Interviewer: The target is a Knr4/Smi1-like domain-containing protein from Bacillales: MDFTKLNIHEKNDNAEELEILEVEKEMGGKLPALYKMILRRMNGFLLDEGVSLYGTEDICERNSTWEVSIYAQGYIAIGDDSGGTVLLMVFEENATTVIGVDAGDMDPLNGVTIAFDIAEWIEKGCQMTY

The starting antibody Fv is: VH: QVQLQQSGPELVRPGVSVKISCKGSGYTFTSGPMHWVKQSHAESLEWIGVISPKSGKTNYNQKFKDKATMTVDISSSTAYLELARLTSEDSAIYYCARRSFEPEVEDYWGQGTLVTVSS VL: DIVMTQTPKFLLVSAGDKVTITCKASQSISKSLTWYQQKPGQSPKLLIYYASKRYTGVPDRFTGSGYGTDFTFTISTVQAEDLAVYFCQQNNSKNTTFGGGTKVEIK

Predicted structure:
């Protein structure tokens, strides 16, 4: 996976398998396999453009703060744009699509597709559609 | 051209209700949620909540849960804010606002509706 | 709720002066901070998003900076048309919150 197009402001080292497993235990489900692949290379980051991908230290708190389990059942927040858009994936191991939703409503039905494949989204520099 | 046109000023007595309208045009009304914001003083903005026009689903700031009711009428592309049991503390300008998902196109705000609660 | 503490509440300045406004968040909000300008009789207008990025058409004299809890908004050389109230807003939680505002008046 190629990260060279990311304008990284801040990043963490790769996630350990125990950190990933602890997240899955706490959240009661399997994280998307492509998202875990990213975590094993870079355990969360913040781009200069404001796009953030959550790491294992943040994702549980972020999902609680966004109230994802209440307003976007069956989804998990894996990032945001620092501007009121939250990035969701279906909370299933085979999920690949990233959708953006308004942080205030957190409604997947109002979401827009940001990318059909999160790994491709990363490789293209995490562009926020258009 | 996105526009949010709000209903005119309201002068009301304490204890009654008022219903403010916000008509959206220039975009697909159901494509994104509508936010409501209260401005009590020139330096005081508070988020009231948000409504999804597609589902009618709402999320309120806890402070306003017993004060405000948000609804939509999709056929007229209009969002509504109803304020109940008005007191002088409810005197404010009320805005509707809609976000764009485009990075360089941010919030669209209505012109505001002044509500004055007289003694 | 994330509390946004904005200072100062009021500035009376001369044209050409530098204006500095700060917002402090009660917890880290990363870069999730927006600055608005509200001129008399108008609705708020976006100036800066992602803490530091100027919205299209915003003059260079308006700048923002910060990360985490401490954020700064600056007007490098204030002009008469900059008479307004300025607000910060955090977008790091569902319950978005605003700073208390800073009224800028020009002598």
């Amino acid at each position: 996976m190629d990260f060279t197009k990311l304008n990284i402001h801040e990043k963490n080292d790769n996630a350990e398998e125990l950190e990933i497993l602890e997240v899955e235990k706490e959240m009661g489900g399997k994280l998307p396999a492509l998202y875990k692949m990213i975590l094993r290379r870079m355990n969360g980051f913040l781009l200069d453009e404001g796009v953030s991908l959550y790491g294992t230290e943040d994702i549980c708190e972020r999902n609680s703060t966004w109230e994802v389990s209440i307003y976007a059942q069956g989804y998990i927040a894996i990032g945001d744009d620092s501007g009121g858009t939250v990035l969701l994936m279906v909370f299933e191991e085979n999920a690949t699509t990233v959708i953006g939703v308004d942080a205030g409503d957190m409604d997947p039905l109002n979401g827009v597709t940001i990318a059909f494949d999160i790994a491709e989204w990363i490789e293209k520099g995490c562009q926020m559609t258009y | 051209q996105v526009q949010l046109q709000q209903s005119g000023p309201e002068l009301v007595r304490p204890g009654v209700s008022v219903k403010i309208s916000c008509k959206g045009s220039g975009y697909t009304f159901t494509s994104g949620p509508m936010h409501w914001v209260k401005q009590s003083h020139a330096e005081s903005l508070e988020w009231i909540g948000v409504i999804s026009p597609k589902s009618g689903k709402t999320n309120y700031n806890q402070k306003f849960k017993d004060k405000a009711t948000m609804t939509v009428d999709i056929s007229s592309s209009t969002a509504y804010l109803e304020l109940a049991r008005l007191t002088s503390e409810d005197s404010a300008i009320y805005y509707c606002a809609r976000r764009s998902f485009e990075p360089e196109v941010e919030d669209y705000w209505g012109q505001g509706t002044l509500v004055t609660v007289s003694s | 709720d994330i509390v946004m503490t904005q200072t100062p509440k009021f500035l009376l300045v001369s044209a050409g002066d530098k204006v500095t406004i700060t917002c402090k968040a009660s917890q880290s909000i990363s870069k999730s901070l927006t600055w608005y300008q509200q001129k008399p009789g108008q609705s708020p207008k976006l100036l800066i998003y992602y803490a530091s990025k100027r919205y299209t058409g915003v003059p260079d004299r308006f700048t923002g900076s910060g990360y985490g809890t401490d954020f700064t908004f600056t007007i490098s050389t204030v002009q008469a048309e900059d008479l307004a109230v300025y607000f910060c807003q955090q977008n790091n939680s569902k319950n978005t919150t605003f700073g208390g505002g800073t009224k800028v008046e020009i002598k």

Where does it sit?

Designer: Against acidic, glycine-rich loops around Asp48, Asp81 and Asp105, with neighboring strands and helices. H: and L: mark the antibody's heavy and light chains, each numbered sequentially; unprefixed residues are the target's. None of these antibodies has been made or assayed, so structures and binding effects alike are predictions.

Interviewer: The first step pairs H:Pro33Ser in CDR-H1 with L:Asn92Tyr in CDR-L3. The proline rests on Asp102 and Asp105, and the asparagine's backbone hydrogen-bonds to Arg62. What happens to the complex?

Designer: It is predicted to strengthen, and this becomes the template for further mutations. The serine hydrogen-bonds to Asp105, which proline cannot do. The tyrosine reaches along a helix, bonding to Glu61 and Arg62 and touching Thr65. Either could contribute.

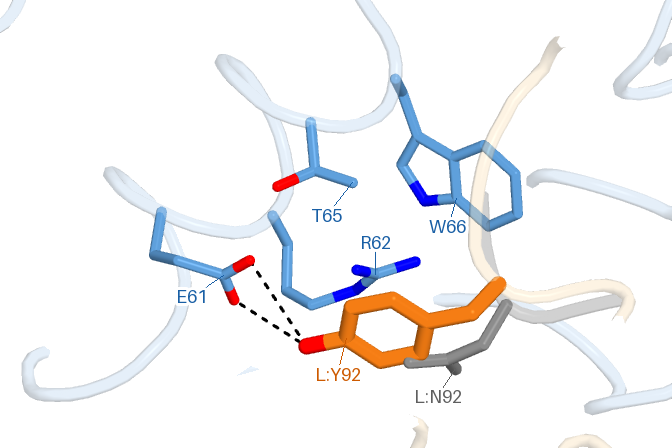
L:Asn92Tyr beside Glu61, Arg62 and Thr65, with the old side chain gray, the new one orange and the target blue. Dashes in these pictures mark polar contacts in a single prediction; the text goes by what most predictions agree on, which may be fewer bonds.

Interviewer: Next come L:Tyr50Leu and L:Lys94Tyr. In CDR-L2, the tyrosine covers Leu46, Gly50 and Ser82; the CDR-L3 lysine lies against Trp66, Glu67 and Tyr71 and bonds to Gly104's backbone. How does this rank?

Designer: Far below the template in predicted binding, with no reliable placement on the target. Losing a flexible positive side chain beside Glu67 may matter, but the mutations can't be separated.

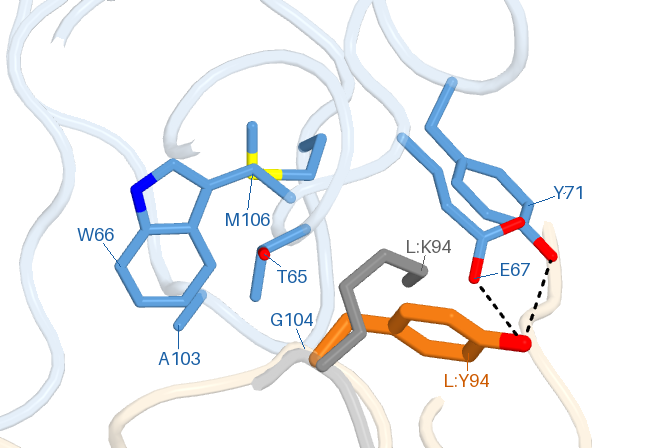
L:Lys94Tyr near Trp66, Glu67 and Tyr71.

Interviewer: Consider H:Ser55Gly, H:Arg99Thr, H:Phe101His and H:Pro103Glu. The CDR-H2 serine grazes Asp107. In CDR-H3, the arginine binds Asp102 and Gly83's backbone, the phenylalanine covers Thr85, Val101 and Val112, and the proline touches Thr129. Would these compromise the hold?

Designer: Yes, severely, the predictions say, and the binding position becomes uncertain. Removing a positive charge and adding a negative one plausibly suits this acidic surface poorly.

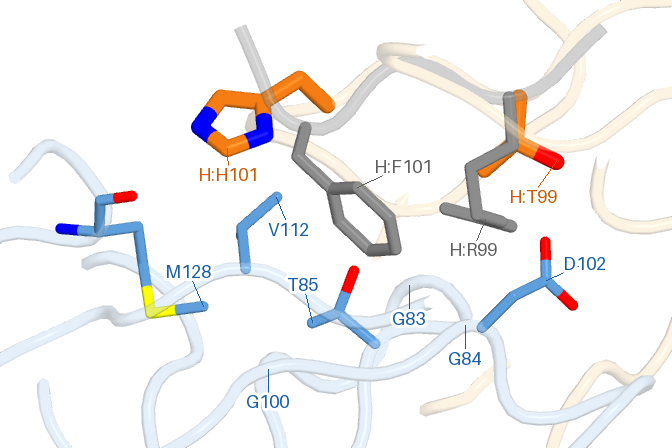
H:Phe101His and H:Arg99Thr laid onto the template's pose, near Thr85, Asp102 and Val112.

Interviewer: Take H:Ser55Gly again, with H:Asn59Ala, H:Arg99Asn and L:Lys94Ile. H:Asn59 touches Tyr71 and, like L:Lys94, bonds to Gly104's backbone. Is this harmful?

Designer: Very harmful, by prediction, and no convincing complex emerges. Alanine and isoleucine side chains cannot make those bonds, and positive charge is lost too, so there are several possible causes.

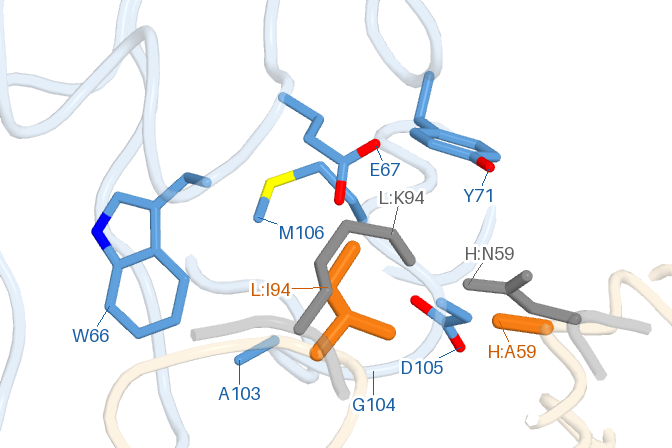
L:Lys94Ile and H:Asn59Ala laid onto the template's pose, near Glu67, Tyr71 and Gly104.

Interviewer: H:Phe101Tyr adds a hydroxyl to the ring lying over Gly100, Val101 and Asp102, while L:Tyr92Asn reverts the residue at Glu61 and Arg62. Is binding tightened or loosened?

Designer: Loosened, in the model. The asparagine keeps only its backbone bond to Arg62, and the new tyrosine no longer rests on Gly100 or Asp102. Both losses may count.

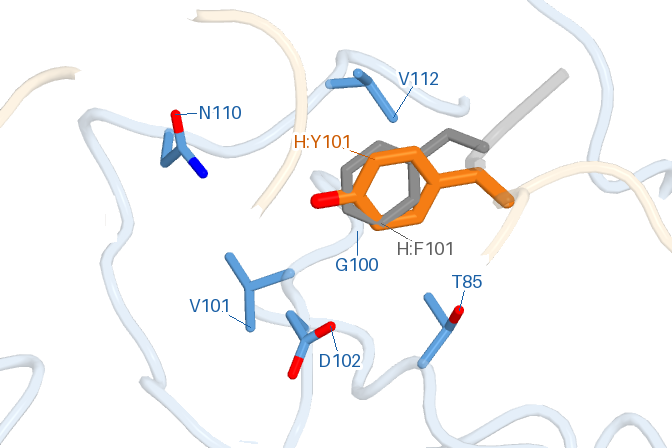
H:Phe101Tyr near Thr85, Val101 and Val112.

Interviewer: What do H:Ser52Gln and H:Pro103Gln do to the complex? The serine sits against Asn110, the proline against Thr129.

Designer: They are predicted to weaken it greatly, leaving no dependable pose. Glutamine may crowd the serine's space, or losing proline may relax CDR-H3, but that is conjecture.

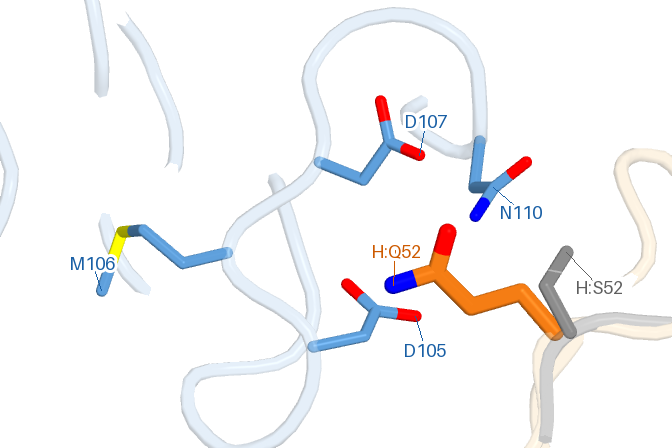
H:Ser52Gln laid onto the template's pose, near Asp105, Asp107 and Asn110.

Interviewer: How would you rank H:Ser55Thr with L:Asn91Asp? The serine only brushes Asp107; the CDR-L3 asparagine lies on Gly83.

Designer: Below the template in computed binding. The threonine bonds to Asp107 and touches Leu109, and the aspartate covers Gly83 and Gly84, but H:Arg99 loses its bonds to Gly83 and Asp102. An extra carboxylate may be unwelcome among the target's own.

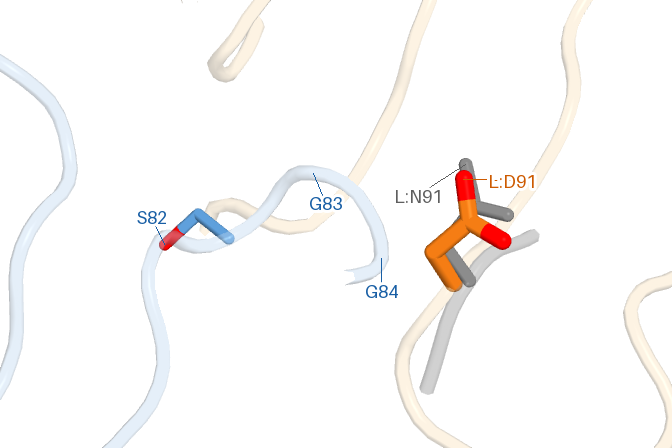
L:Asn91Asp beside Ser82, Gly83 and Gly84.

Interviewer: Now H:Ser33Thr and L:Lys94Ser. The serine bonds to Asp105, and the lysine spans Trp66, Glu67, Tyr71 and Gly104. Is the hold compromised?

Designer: Yes, it is expected to weaken. Both replacements make only glancing contact, and H:His35 loses its bond to Asp102. Threonine's methyl may fit poorly, while serine is probably too short to stand in for lysine.

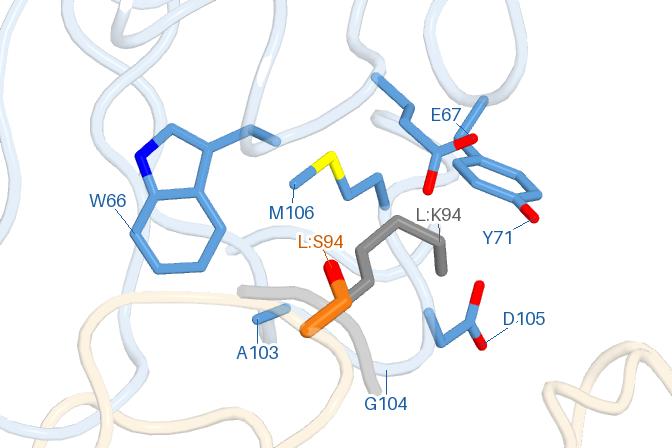
L:Lys94Ser near Trp66, Glu67, Tyr71 and Gly104.

Interviewer: This step combines H:Arg99Leu, H:Phe101Pro, L:Tyr50Ala and L:Asn91Leu. The old residues meet Asp102, the Val101 and Val112 patch, Ser82 and Gly83, respectively. Is that harmful?

Designer: No, it is predicted to be about neutral, and the template stays. H:Leu99 makes no lasting contact, the proline and alanine only skim the surface, and L:Leu91 covers Gly83 and Gly84. The contacts don't explain this tolerance, but the arginine's salt bridge seems dispensable in this combination.

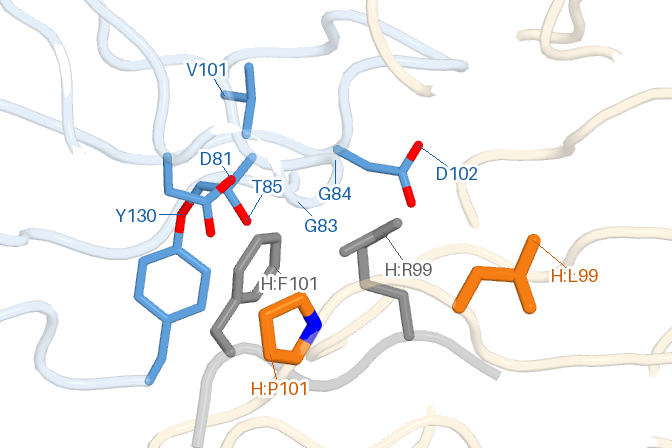
H:Phe101Pro and H:Arg99Leu near Gly84, Thr85 and Asp102.

Interviewer: H:Val50Arg changes a CDR-H2 residue resting on Gly104 and Asp105, and L:Ser93Gly one that grazes Thr65 and Trp66. Tighter or looser?

Designer: Much looser, by prediction, with no trustworthy docking. Despite the nearby acids, arginine may be too large for the valine's space; glycine could also make CDR-L3 floppier.

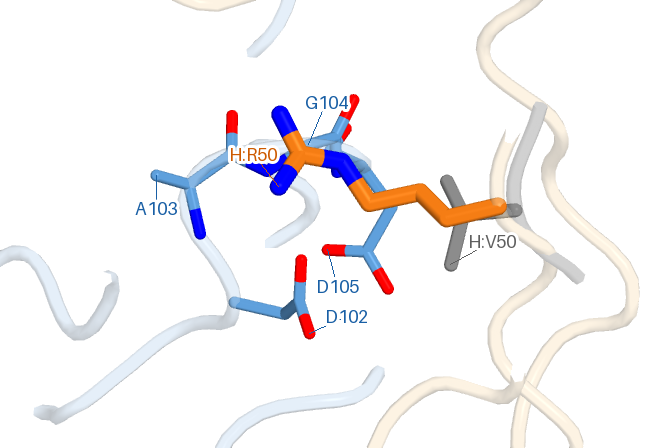
H:Val50Arg laid onto the template's pose, near Asp102, Gly104 and Asp105.

Interviewer: Then H:Phe101Pro, H:Glu102Ile, H:Glu104Arg and L:Tyr50Val. Neither CDR-H3 glutamate has a stable contact; the phenylalanine covers the valine patch, and the tyrosine Leu46, Gly50 and Ser82. What is the effect?

Designer: A stronger predicted complex, which becomes the template. The arginine forms a salt bridge with Asp81 and bonds to the backbones of Glu49 and Asp81. The isoleucine meets Val112, the proline lies on Val101 and Val112 with a backbone bond to Thr85, and L:Val50 keeps Ser82. Trading idle acids for complementary side chains probably helps, though no mutation is isolated.

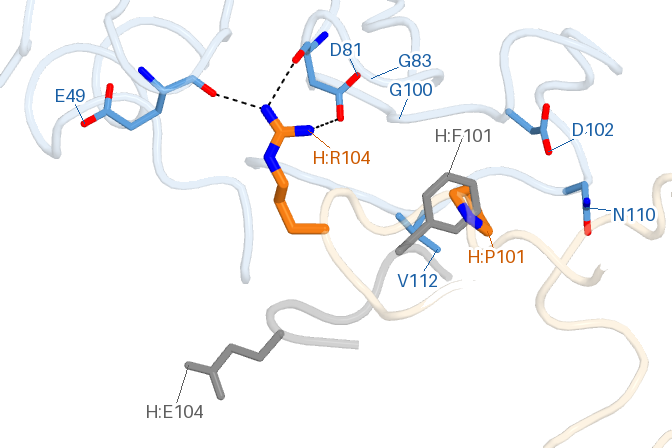
H:Phe101Pro and H:Glu104Arg near Glu49, Asp81 and Val112.

Interviewer: Where do H:Val105Phe and L:Asn91Arg rank? The CDR-H3 valine has no consistent contact, and the asparagine lies on Gly83 and Gly84.

Designer: Above the template in predicted binding, so both are carried forward. The phenylalanine settles on Gly83, the arginine bonds to that glycine's backbone, and H:Arg104 now presses against Asp81 and Met128. Glycines leave their backbone exposed, which may suit both a flat ring and a hydrogen-bond donor.

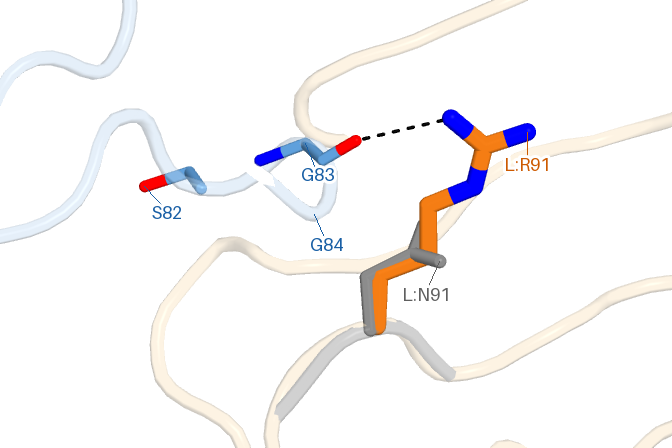
L:Asn91Arg beside Ser82, Gly83 and Gly84.

Interviewer: Would L:Leu33Phe and L:Tyr92Trp compromise the hold? The CDR-L1 leucine hardly reaches Ser82; the tyrosine lies on Arg62 and bonds to it.

Designer: Unlikely; the predicted hold is about the same, and neither is kept. Phenylalanine stays peripheral. Tryptophan loses the side-chain bond but retains the packing and backbone bond, suggesting either ring serves.

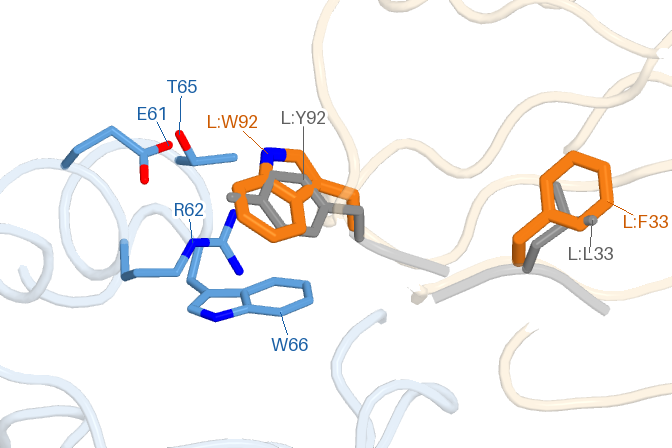
L:Tyr92Trp and L:Leu33Phe, with the target's Glu61, Arg62 and Thr65.

Interviewer: What about H:His35Tyr, L:Leu33Thr, L:Lys53His and L:Arg91Asn? The histidine bonds to Asp102, the leucine grazes Ser82, the CDR-L2 lysine pairs with Asp48, and the arginine bonds to Gly83. Harmful?

Designer: No, neutral by prediction, so the template stands. Tyrosine bonds to Asp102 and Gly104, histidine to Asp48's backbone, and threonine remains marginal. Asparagine gives up the Gly83 bond, but H:Arg99 takes it over. Gains may offset losses.

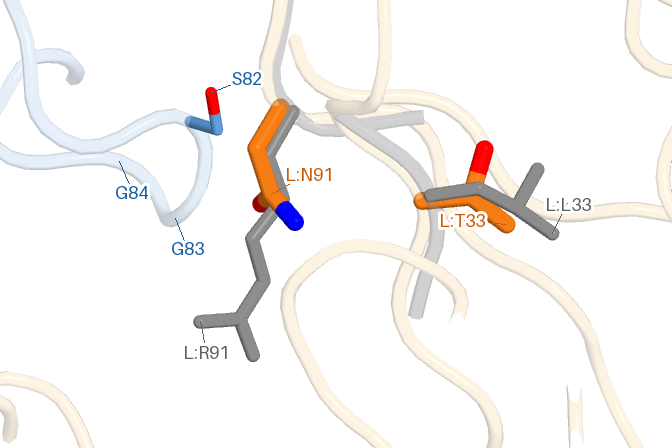
L:Arg91Asn and L:Leu33Thr near Ser82, Gly83 and Gly84.

Interviewer: Take H:His35Lys, H:Val50Tyr, H:Arg104His and L:Lys94Trp. The histidine bonds to Asp102 and the valine rests on Gly104 and Asp105; the arginine and lysine form salt bridges with Asp81 and Glu67. Tightened or loosened?

Designer: Greatly loosened, the model indicates. The new lysine pairs with Asp102, tyrosine bonds to Gly104 and tryptophan to Glu67, yet H:His104 has no persistent contact. Losing the Asp81 and Glu67 salt bridges, along with bonds to Asp107 and Asn110, probably outweighs the additions.

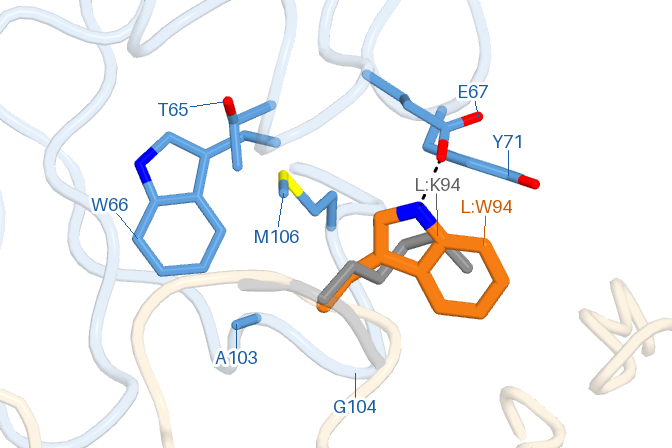
L:Lys94Trp near Trp66, Glu67 and Tyr71.

Interviewer: Which design comes out best?

Designer: The one carrying H:Pro33Ser, H:Phe101Pro, H:Glu102Ile, H:Glu104Arg, H:Val105Phe, L:Tyr50Val, L:Asn91Arg and L:Asn92Tyr. It is predicted to bind far better than the start, with a confidently modelled interface. Its sequence is: VH: QVQLQQSGPELVRPGVSVKISCKGSGYTFTSGSMHWVKQSHAESLEWIGVISPKSGKTNYNQKFKDKATMTVDISSSTAYLELARLTSEDSAIYYCARRSPIPRFEDYWGQGTLVTVSS VL: DIVMTQTPKFLLVSAGDKVTITCKASQSISKSLTWYQQKPGQSPKLLIYVASKRYTGVPDRFTGSGYGTDFTFTISTVQAEDLAVYFCQQRYSKNTTFGGGTKVEIK

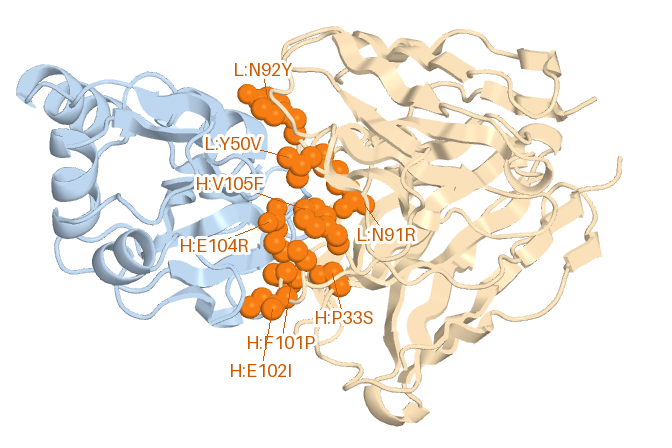
The whole final complex, with the target pale blue, the antibody pale orange and side chains that differ from the start as orange spheres.

Interviewer: So what does this target want?

Designer: The predictions favor positive side chains that reach its acids: H:Arg104 at Asp81, L:Lys94 at Glu67, and L:Lys31 and L:Lys53 at Asp48. They favor hydrogen bonds from H:Ser33, H:His35, H:Ser52 and H:Asn59 along the stretch from Asp102 to Asn110. Nonpolar H:Pro101 and H:Ile102 suit the patch around Val112, H:Phe105 and L:Arg91 cover Gly83, and an aromatic ring at L:92 suits Arg62.

They discourage added acids in CDR-H3 or at L:91, bulky residues at H:50 or H:52, and replacing L:Lys94. Since these mutations all come in groups, each single-position preference remains an inference.